A helical minibinder against an ESAT-6-like protein

The surface this binder covers is a long, mostly helical face of an ESAT-6-like protein from Thermomonosporaceae. A strip of leucine, valine, phenylalanine and other nonpolar side chains runs along it, bordered by charged residues. The binder, 85 residues long, lays three helices against this face.

The target sequence is: MGQKSSVDRAEMAQAAQRVESAAQDLRKIQGDLGQEHAQLSGRWIGDAGSAFTKVFNEFDGELGKVLEVLNQLHEKLVQTKINYEASEQQQTEAVNRIAGLLNG

The starting binder sequence is: DEELRRDVNEIAHEEFWDFVRKVFRGGFDSEEAREAFIRRRAKRMRKRLLERVAEFTLEFAEEQSPRVQRGIEDAAEETLEEAER

Backbone model:
């Protein structure tokens, strides 16, 4: 099982991985919808095709913004993992100071 | 993991096809009204996806030690504040 700090590091990495997995699924949806749009563009007739293209373009743009946010969140969770390890060092030093005070 | 992935897939897929259907059914007063509806619904999809991810992240953080919880919450808050800029 390891120390509390090792479990905490594992849980931060799990959060980052779950965010990345969701981003991968959204990228797949974006690609699948892009393929459907490309197929419909080949049979593109009239207002229905134009309306579908406008819907797709707006959806794709907003989905891209979501993907950018998820990437930034993933990076911060990874950076927090690094800072957590530095904080773990500081926490260990504090625990050692307290133990020294109690034992004299 | 499976729950978050399922939810984001459902939100994205359902939002896209729901507003495709509504745009094709028509009833808009003008081209400008249709375009405003499309932009509004696309932004609603983004908001729902981000809210679901934030909700998952905060729920996951609640199960962790206070330090890990704070770290996750800070990352989520900072990211979402930057996205609102």
């Amino acid at each position: 099982m390891g120390q509390k700090s090792s479990v905490d590091r594992a849980e931060m990495a799990q959060a980052a991985q779950r965010v990345e997995s969701a981003a991968q699924d959204l990228r797949k949806i974006q690609g699948d919808l892009g393929q459907e749009h490309a197929q419909l563009s080949g049979r593109w007739i009239g207002d229905a095709g134009s309306a579908f293209t406008k819907v797709f373009n707006e959806f794709d743009g907003e989905l891209g913004k979501v993907l950018e946010v998820l990437n930034q969140l993933h990076e911060k969770l990874v950076q927090t993992k690094i800072n957590y390890e530095a904080s773990e060092q500081q926490q260990t030093e504090a625990v050692n100071r307290i133990a020294g005070l109690l034992n004299g | 993991d499976e729950e978050l992935r399922r939810d984001v897939n459902e939100i994205a897929h359902e939002e896209f096809w729901d507003f495709v259907r509504k745009v094709f059914r028509g009833g808009f007063d003008s081209e400008e009204a249709r375009e405003a509806f499309i932009r509004r619904r696309a932004k609603r999809m983004r908001k729902r996806l981000l809210e679901r991810v934030a909700e998952f992240t905060l729920e996951f953080a609640e199960e962790q030690s206070p330090r890990v919880q704070r770290g996750i919450e800070d990352a989520a808050e900072e990211t979402l504040e930057e996205a609102e800029r």

All structures and binding changes here are computed predictions, with nothing measured. Each mutant is made from the best design so far, and a substitution is carried forward only if it improves predicted binding.

The first mutant, D1F, changes the binder's N-terminal Asp1, which rests against target Arg18. Once phenylalanine is in place, the binder is predicted to bind much as before. Phe1 touches target Arg18 and Ser21, but an added contact at a presumably mobile chain end may be worth little.

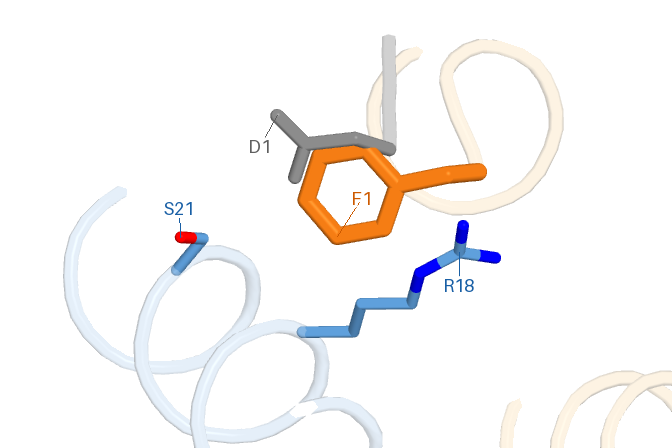
D1F beside target Arg18 and Ser21 (blue), with the old side chain in gray, the new one in orange and the earlier binder overlaid on the new pose. The close-ups each come from a single predicted structure, whose polar contacts are dashed; a bond that most other predictions lack is treated as absent in the text.

L50I alters the binder's second helix, where Leu50 lies against target Val66 and Val69. Predicted binding holds steady against the best design so far. Ile50 meets the same two valines, suggesting that this nonpolar patch accepts either branching pattern.

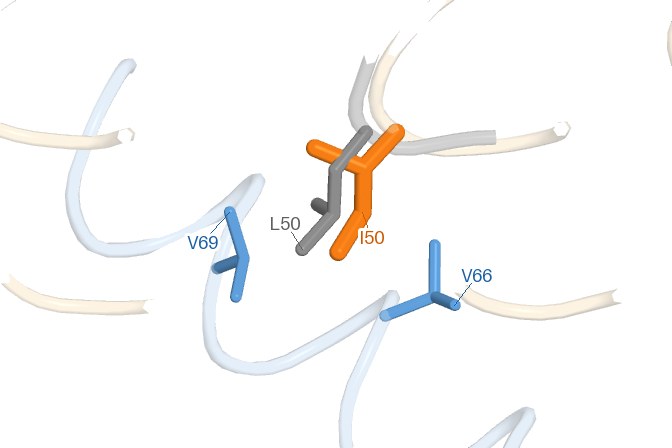
L50I with target Val66 and Val69.

V8L lengthens Val8, a residue of the binder's first helix that contacts target Leu26. In its presence, modelled binding appears greatly enhanced, and this mutant becomes the best design so far. Leu8 only grazes target Ala22 and Ile29, while binder His13 gains a contact with target Leu33. The longer side chain may reseat the helix, though these contacts do not explain so large a gain.

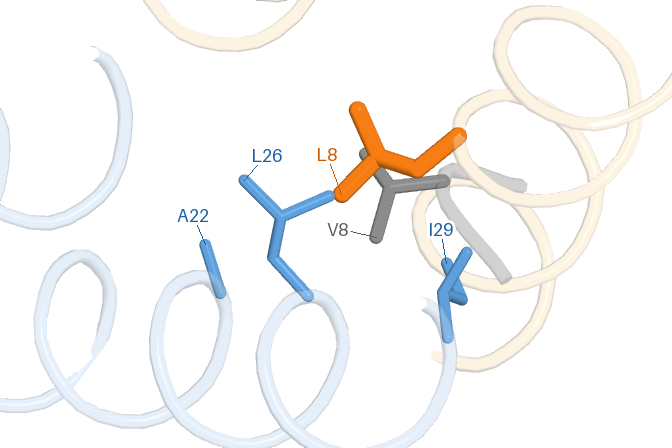
V8L with target Ala22, Leu26 and Ile29.

I72V trims Ile72 in the binder's third helix, where it sits among target Met12, Ala15 and Leu77. With this substitution, the binder is expected to rank below the best design so far. Val72 keeps Met12 and Leu77 but no longer reaches Ala15, so the missing methyl group probably leaves a hydrophobic pocket underfilled.

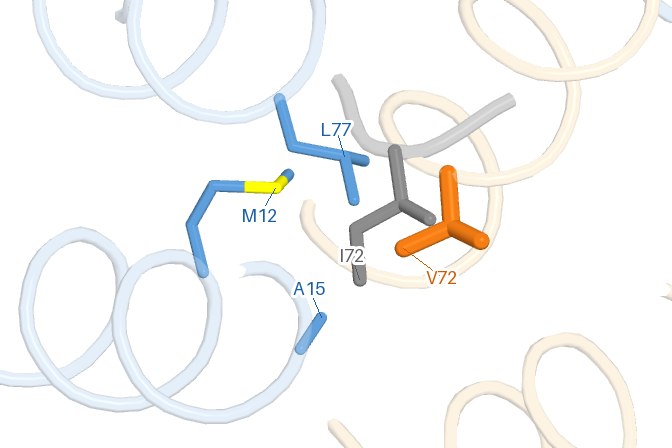
I72V with target Met12, Ala15 and Leu77.

I72W puts tryptophan in place of the same isoleucine, among the same three target residues. This mutant is predicted to bind far more loosely, so Ile72 stays. Trp72 touches target Ala15 and Leu77 but loses Met12, and the binder shifts, breaking contacts as distant as that between its Phe16 and target Phe56. Together, the two mutants suggest a pocket sized for isoleucine, with valine too small and tryptophan too bulky.

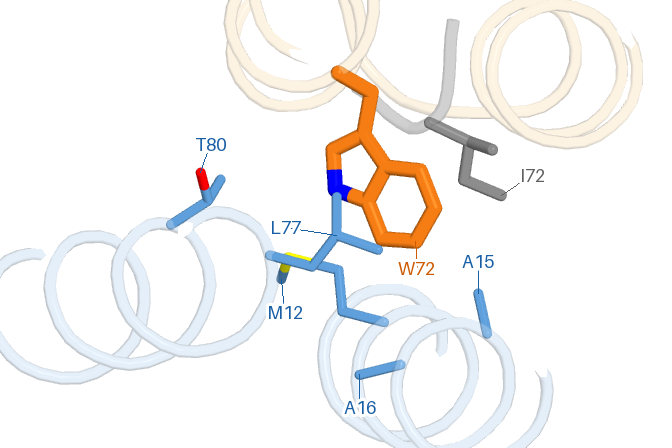
I72W with target Met12, Ala15, Ala16, Leu77 and Thr80.

F19A removes the ring of Phe19, which reaches from the binder's first helix to target Val55 and Phe59. Once alanine is in place, the binder is predicted to bind more tightly, and F19A joins V8L in the best design so far. Ala19 still touches Phe59, and binder Val20 now meets Val55. Binder Glu31 gains a salt bridge to target Lys54, and binder Arg39 a contact with target Glu58, although binder Arg67 leaves target Tyr84. The ring may have crowded the interface, holding nearby residues away from the target.

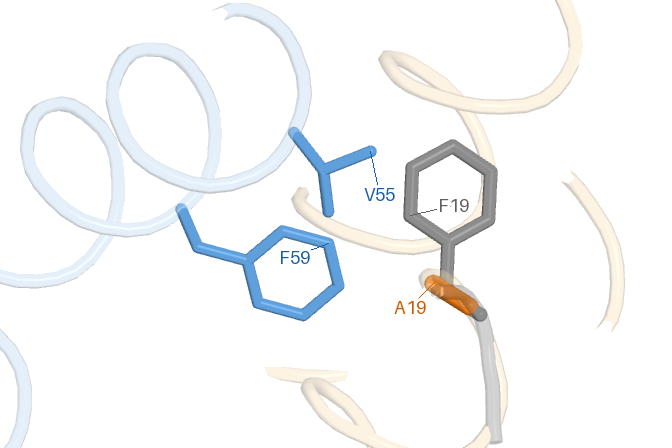
F19A with target Val55 and Phe59.

F24A makes the same cut farther along that helix, where Phe24 contacts target Trp44, Ala48 and Phe52. Computed binding stays level with the best design so far. Ala24 has no lasting contact with the target, but binder Val20 picks up Trp44, which may offset the loss.

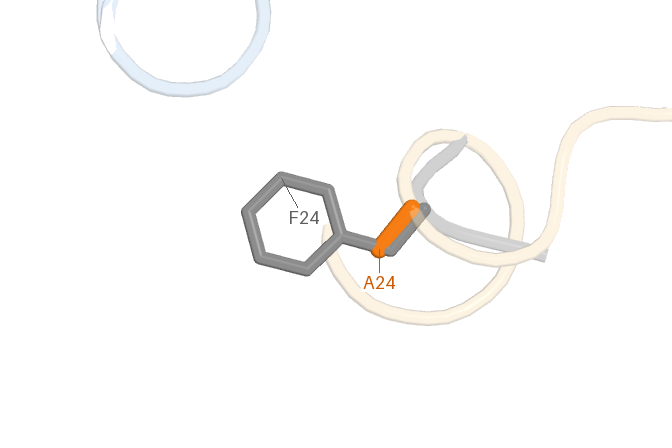
F24A, with the earlier binder overlaid on the new pose and no target residue near enough to draw.

R67W replaces Arg67 of the binder's third helix, which forms a salt bridge with target Asp8. With tryptophan present, predicted binding appears unaffected. Trp67 leans on target Tyr84, while binder Ser65 gains hydrogen bonds to target Asp8 and Glu11. These plausibly make up for the lost charge pair.

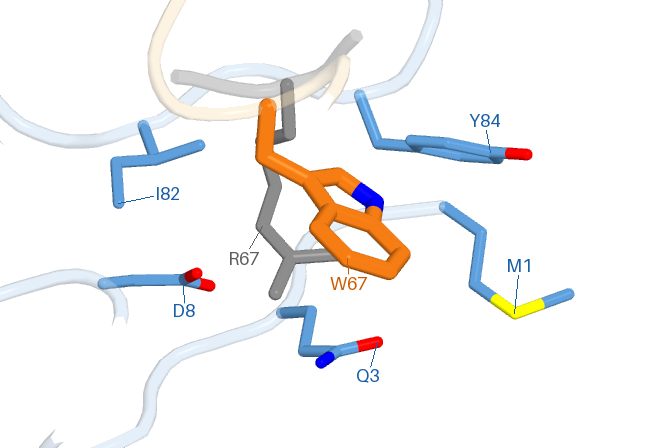
R67W, overlaid on the earlier binder, near target Asp8, Ile82 and Tyr84.

M45L changes Met45 in the binder's second helix, a neighbor of target Phe59, Glu62 and Leu63. The mutant is expected to rank alongside the best design so far. Leu45 gives up Glu62 but keeps both hydrophobic partners, which are probably the ones that matter here.

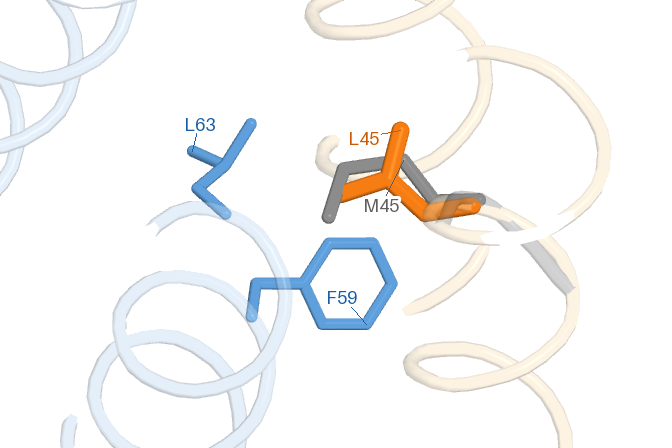
M45L, overlaid on the earlier binder, with target Phe59 and Leu63.

I38V shortens Ile38 in the same helix, where it touches target Lys54, Val55 and Glu58. For this mutant, the prediction is binding much like that of the best design so far. Val38 loses only Lys54. The same trim carries a predicted cost at binder position 72, perhaps because filling a nonpolar pocket counts for more than touching a flexible lysine.

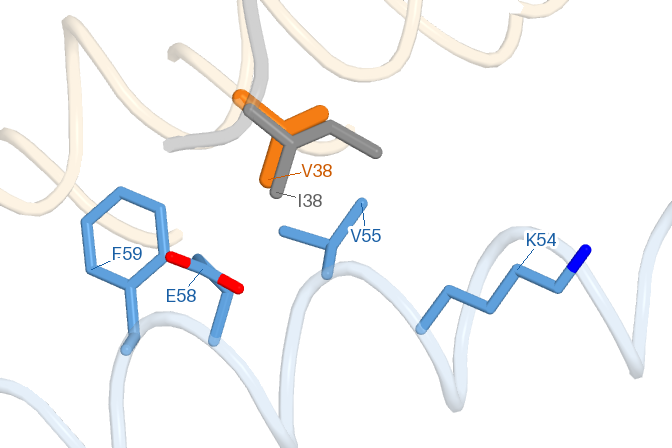
I38V with target Lys54, Val55, Glu58 and Phe59.

R46H replaces the second helix's Arg46, which lies along target Lys65 and Val66 and forms a salt bridge with Glu62. Once histidine is introduced, the binder is predicted to bind as before. His46 keeps all three partners, now with a hydrogen bond to Glu62, so a full positive charge seems unnecessary.

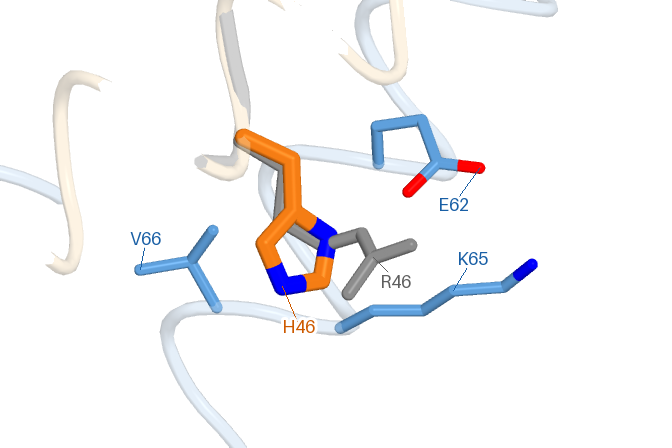
R46H, overlaid on the earlier binder, with target Glu62, Lys65 and Val66.

R67H returns to binder Arg67 and its salt bridge with target Asp8. Modelled binding holds steady relative to the best design so far. His67 contacts target Ile82 and Tyr84 and hydrogen-bonds to the backbone of Asn83. As with tryptophan, binder Ser65 bonds to target Asp8, suggesting that this region has several comparable arrangements.

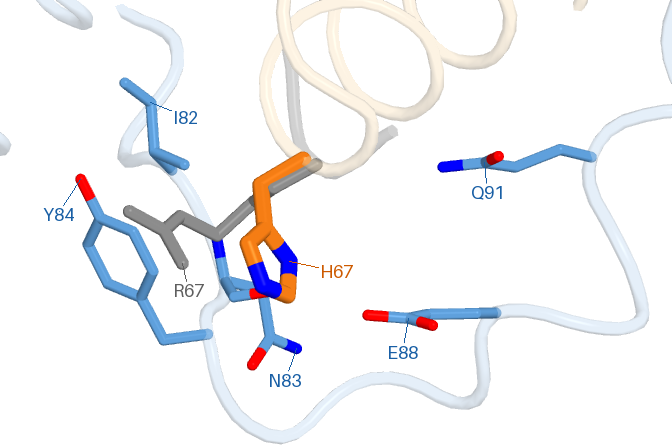
R67H, overlaid on the earlier binder, near target Ile82, Asn83 and Tyr84.

F16Y adds a hydroxyl to Phe16 of the binder's first helix, which is surrounded by target Leu33, Phe52, Val55, Phe56 and Phe59. In its presence, computed binding appears essentially unchanged. Tyr16 keeps all of these except Phe52, so the ring probably goes on doing most of the same work.

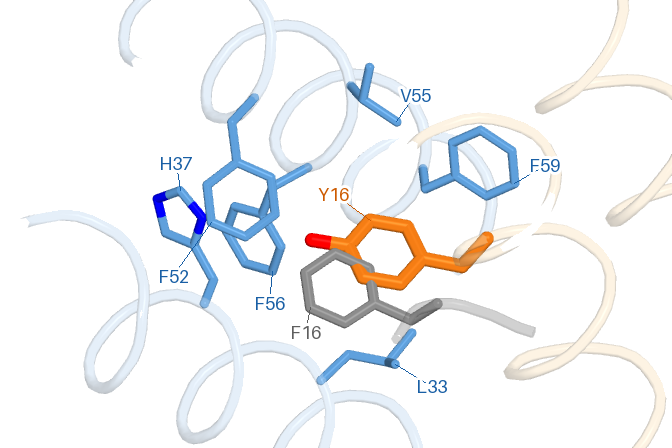
F16Y with target Leu33, His37, Phe52, Val55, Phe56 and Phe59.

S65N alters a binder loop, where Ser65 only brushes target Asp8 and Glu11. With asparagine, the binder is expected to rank level with the best design so far. Asn65 hydrogen-bonds to both acids, but such bonds compete with water and may bring little net gain.

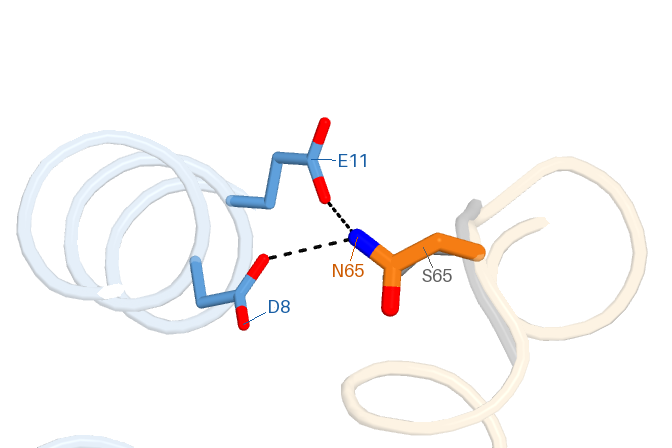
S65N with target Asp8 and Glu11.

E35D shortens Glu35 in the binder's second helix, a salt-bridge partner of target Lys54. This mutant is predicted to bind about as tightly as the best design so far. Asp35 still touches the lysine, but both its salt bridge and that of binder Glu31 are gone, implying that these pairs contribute little.

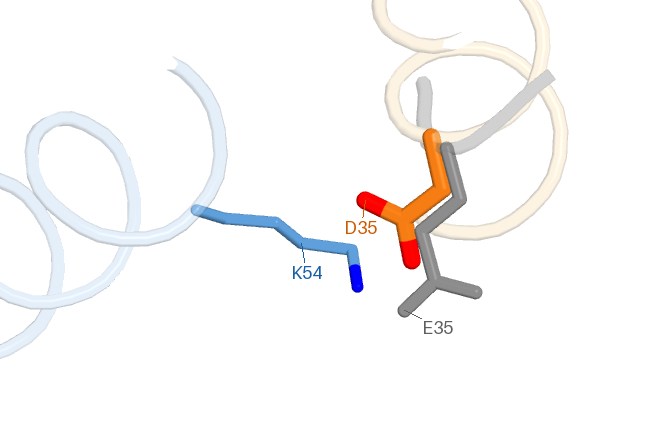
E35D with target Lys54.

E35Q keeps the length of binder Glu35 but removes the charge that pairs with target Lys54. Once the amide is in place, predicted binding is much as before. Gln35 makes only glancing contact with the lysine, which again suggests a dispensable salt bridge.

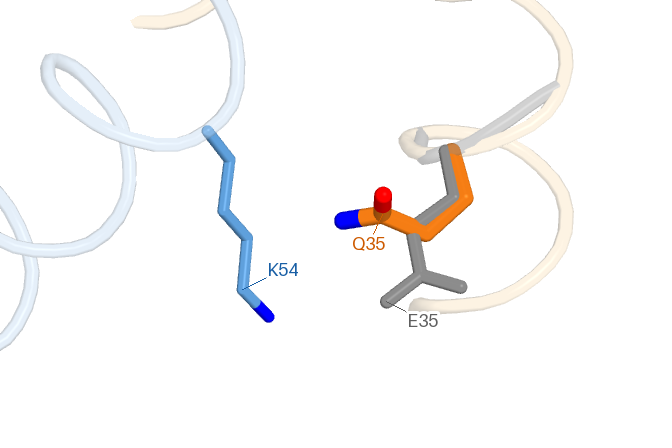
E35Q, overlaid on the earlier binder, with target Lys54.

R5H changes Arg5, early in the binder's first helix, where it rests on target Asp25. Computed binding stays about even with the best design so far. His5 keeps that contact and adds a hydrogen bond to the aspartate, perhaps too exposed to matter.

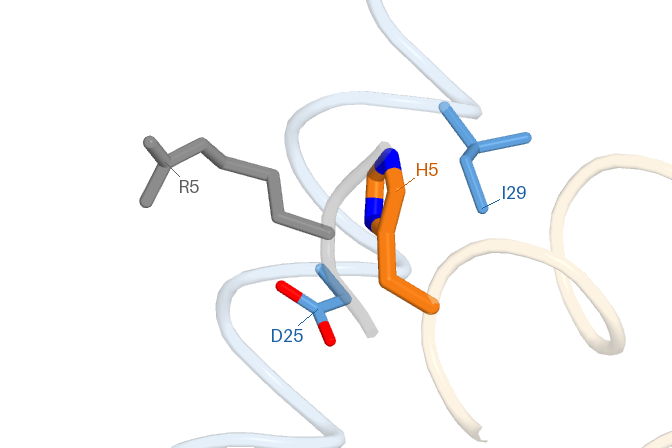
R5H with target Asp25 and Ile29.

The best design overall is V8L/F19A, which has a confidently modelled interface and is predicted to bind far better than the start.

Its sequence is: DEELRRDLNEIAHEEFWDAVRKVFRGGFDSEEAREAFIRRRAKRMRKRLLERVAEFTLEFAEEQSPRVQRGIEDAAEETLEEAER

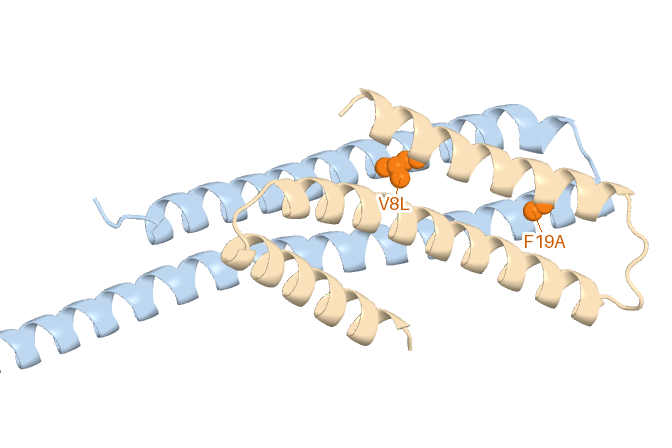
The final complex, with the target in pale blue, the binder in pale orange and the V8L/F19A side chains as orange spheres.

The predictions favor a binder that follows the target's nonpolar strip with side chains of well-matched size. On the binder, they prefer leucine to valine at position 8, which meets target Leu26 in the final model, and alanine to phenylalanine at position 19, opposite target Phe59. At position 72 they favor isoleucine, set among target Met12, Ala15 and Leu77. The middle of the interface appears to rest on an aromatic ring at binder position 16 and medium-sized nonpolar side chains at 38, 45 and 50, each of which accepts a close relative.

The polar borders look more permissive, since adding hydrogen bonds or giving up salt bridges at binder positions 5, 35, 46, 65 and 67 leaves predicted binding about the same. What the predictions advise avoiding is a poor fit along the nonpolar strip: a short valine at position 8, a bulky ring at 19, or a side chain that underfills or overfills the pocket at 72.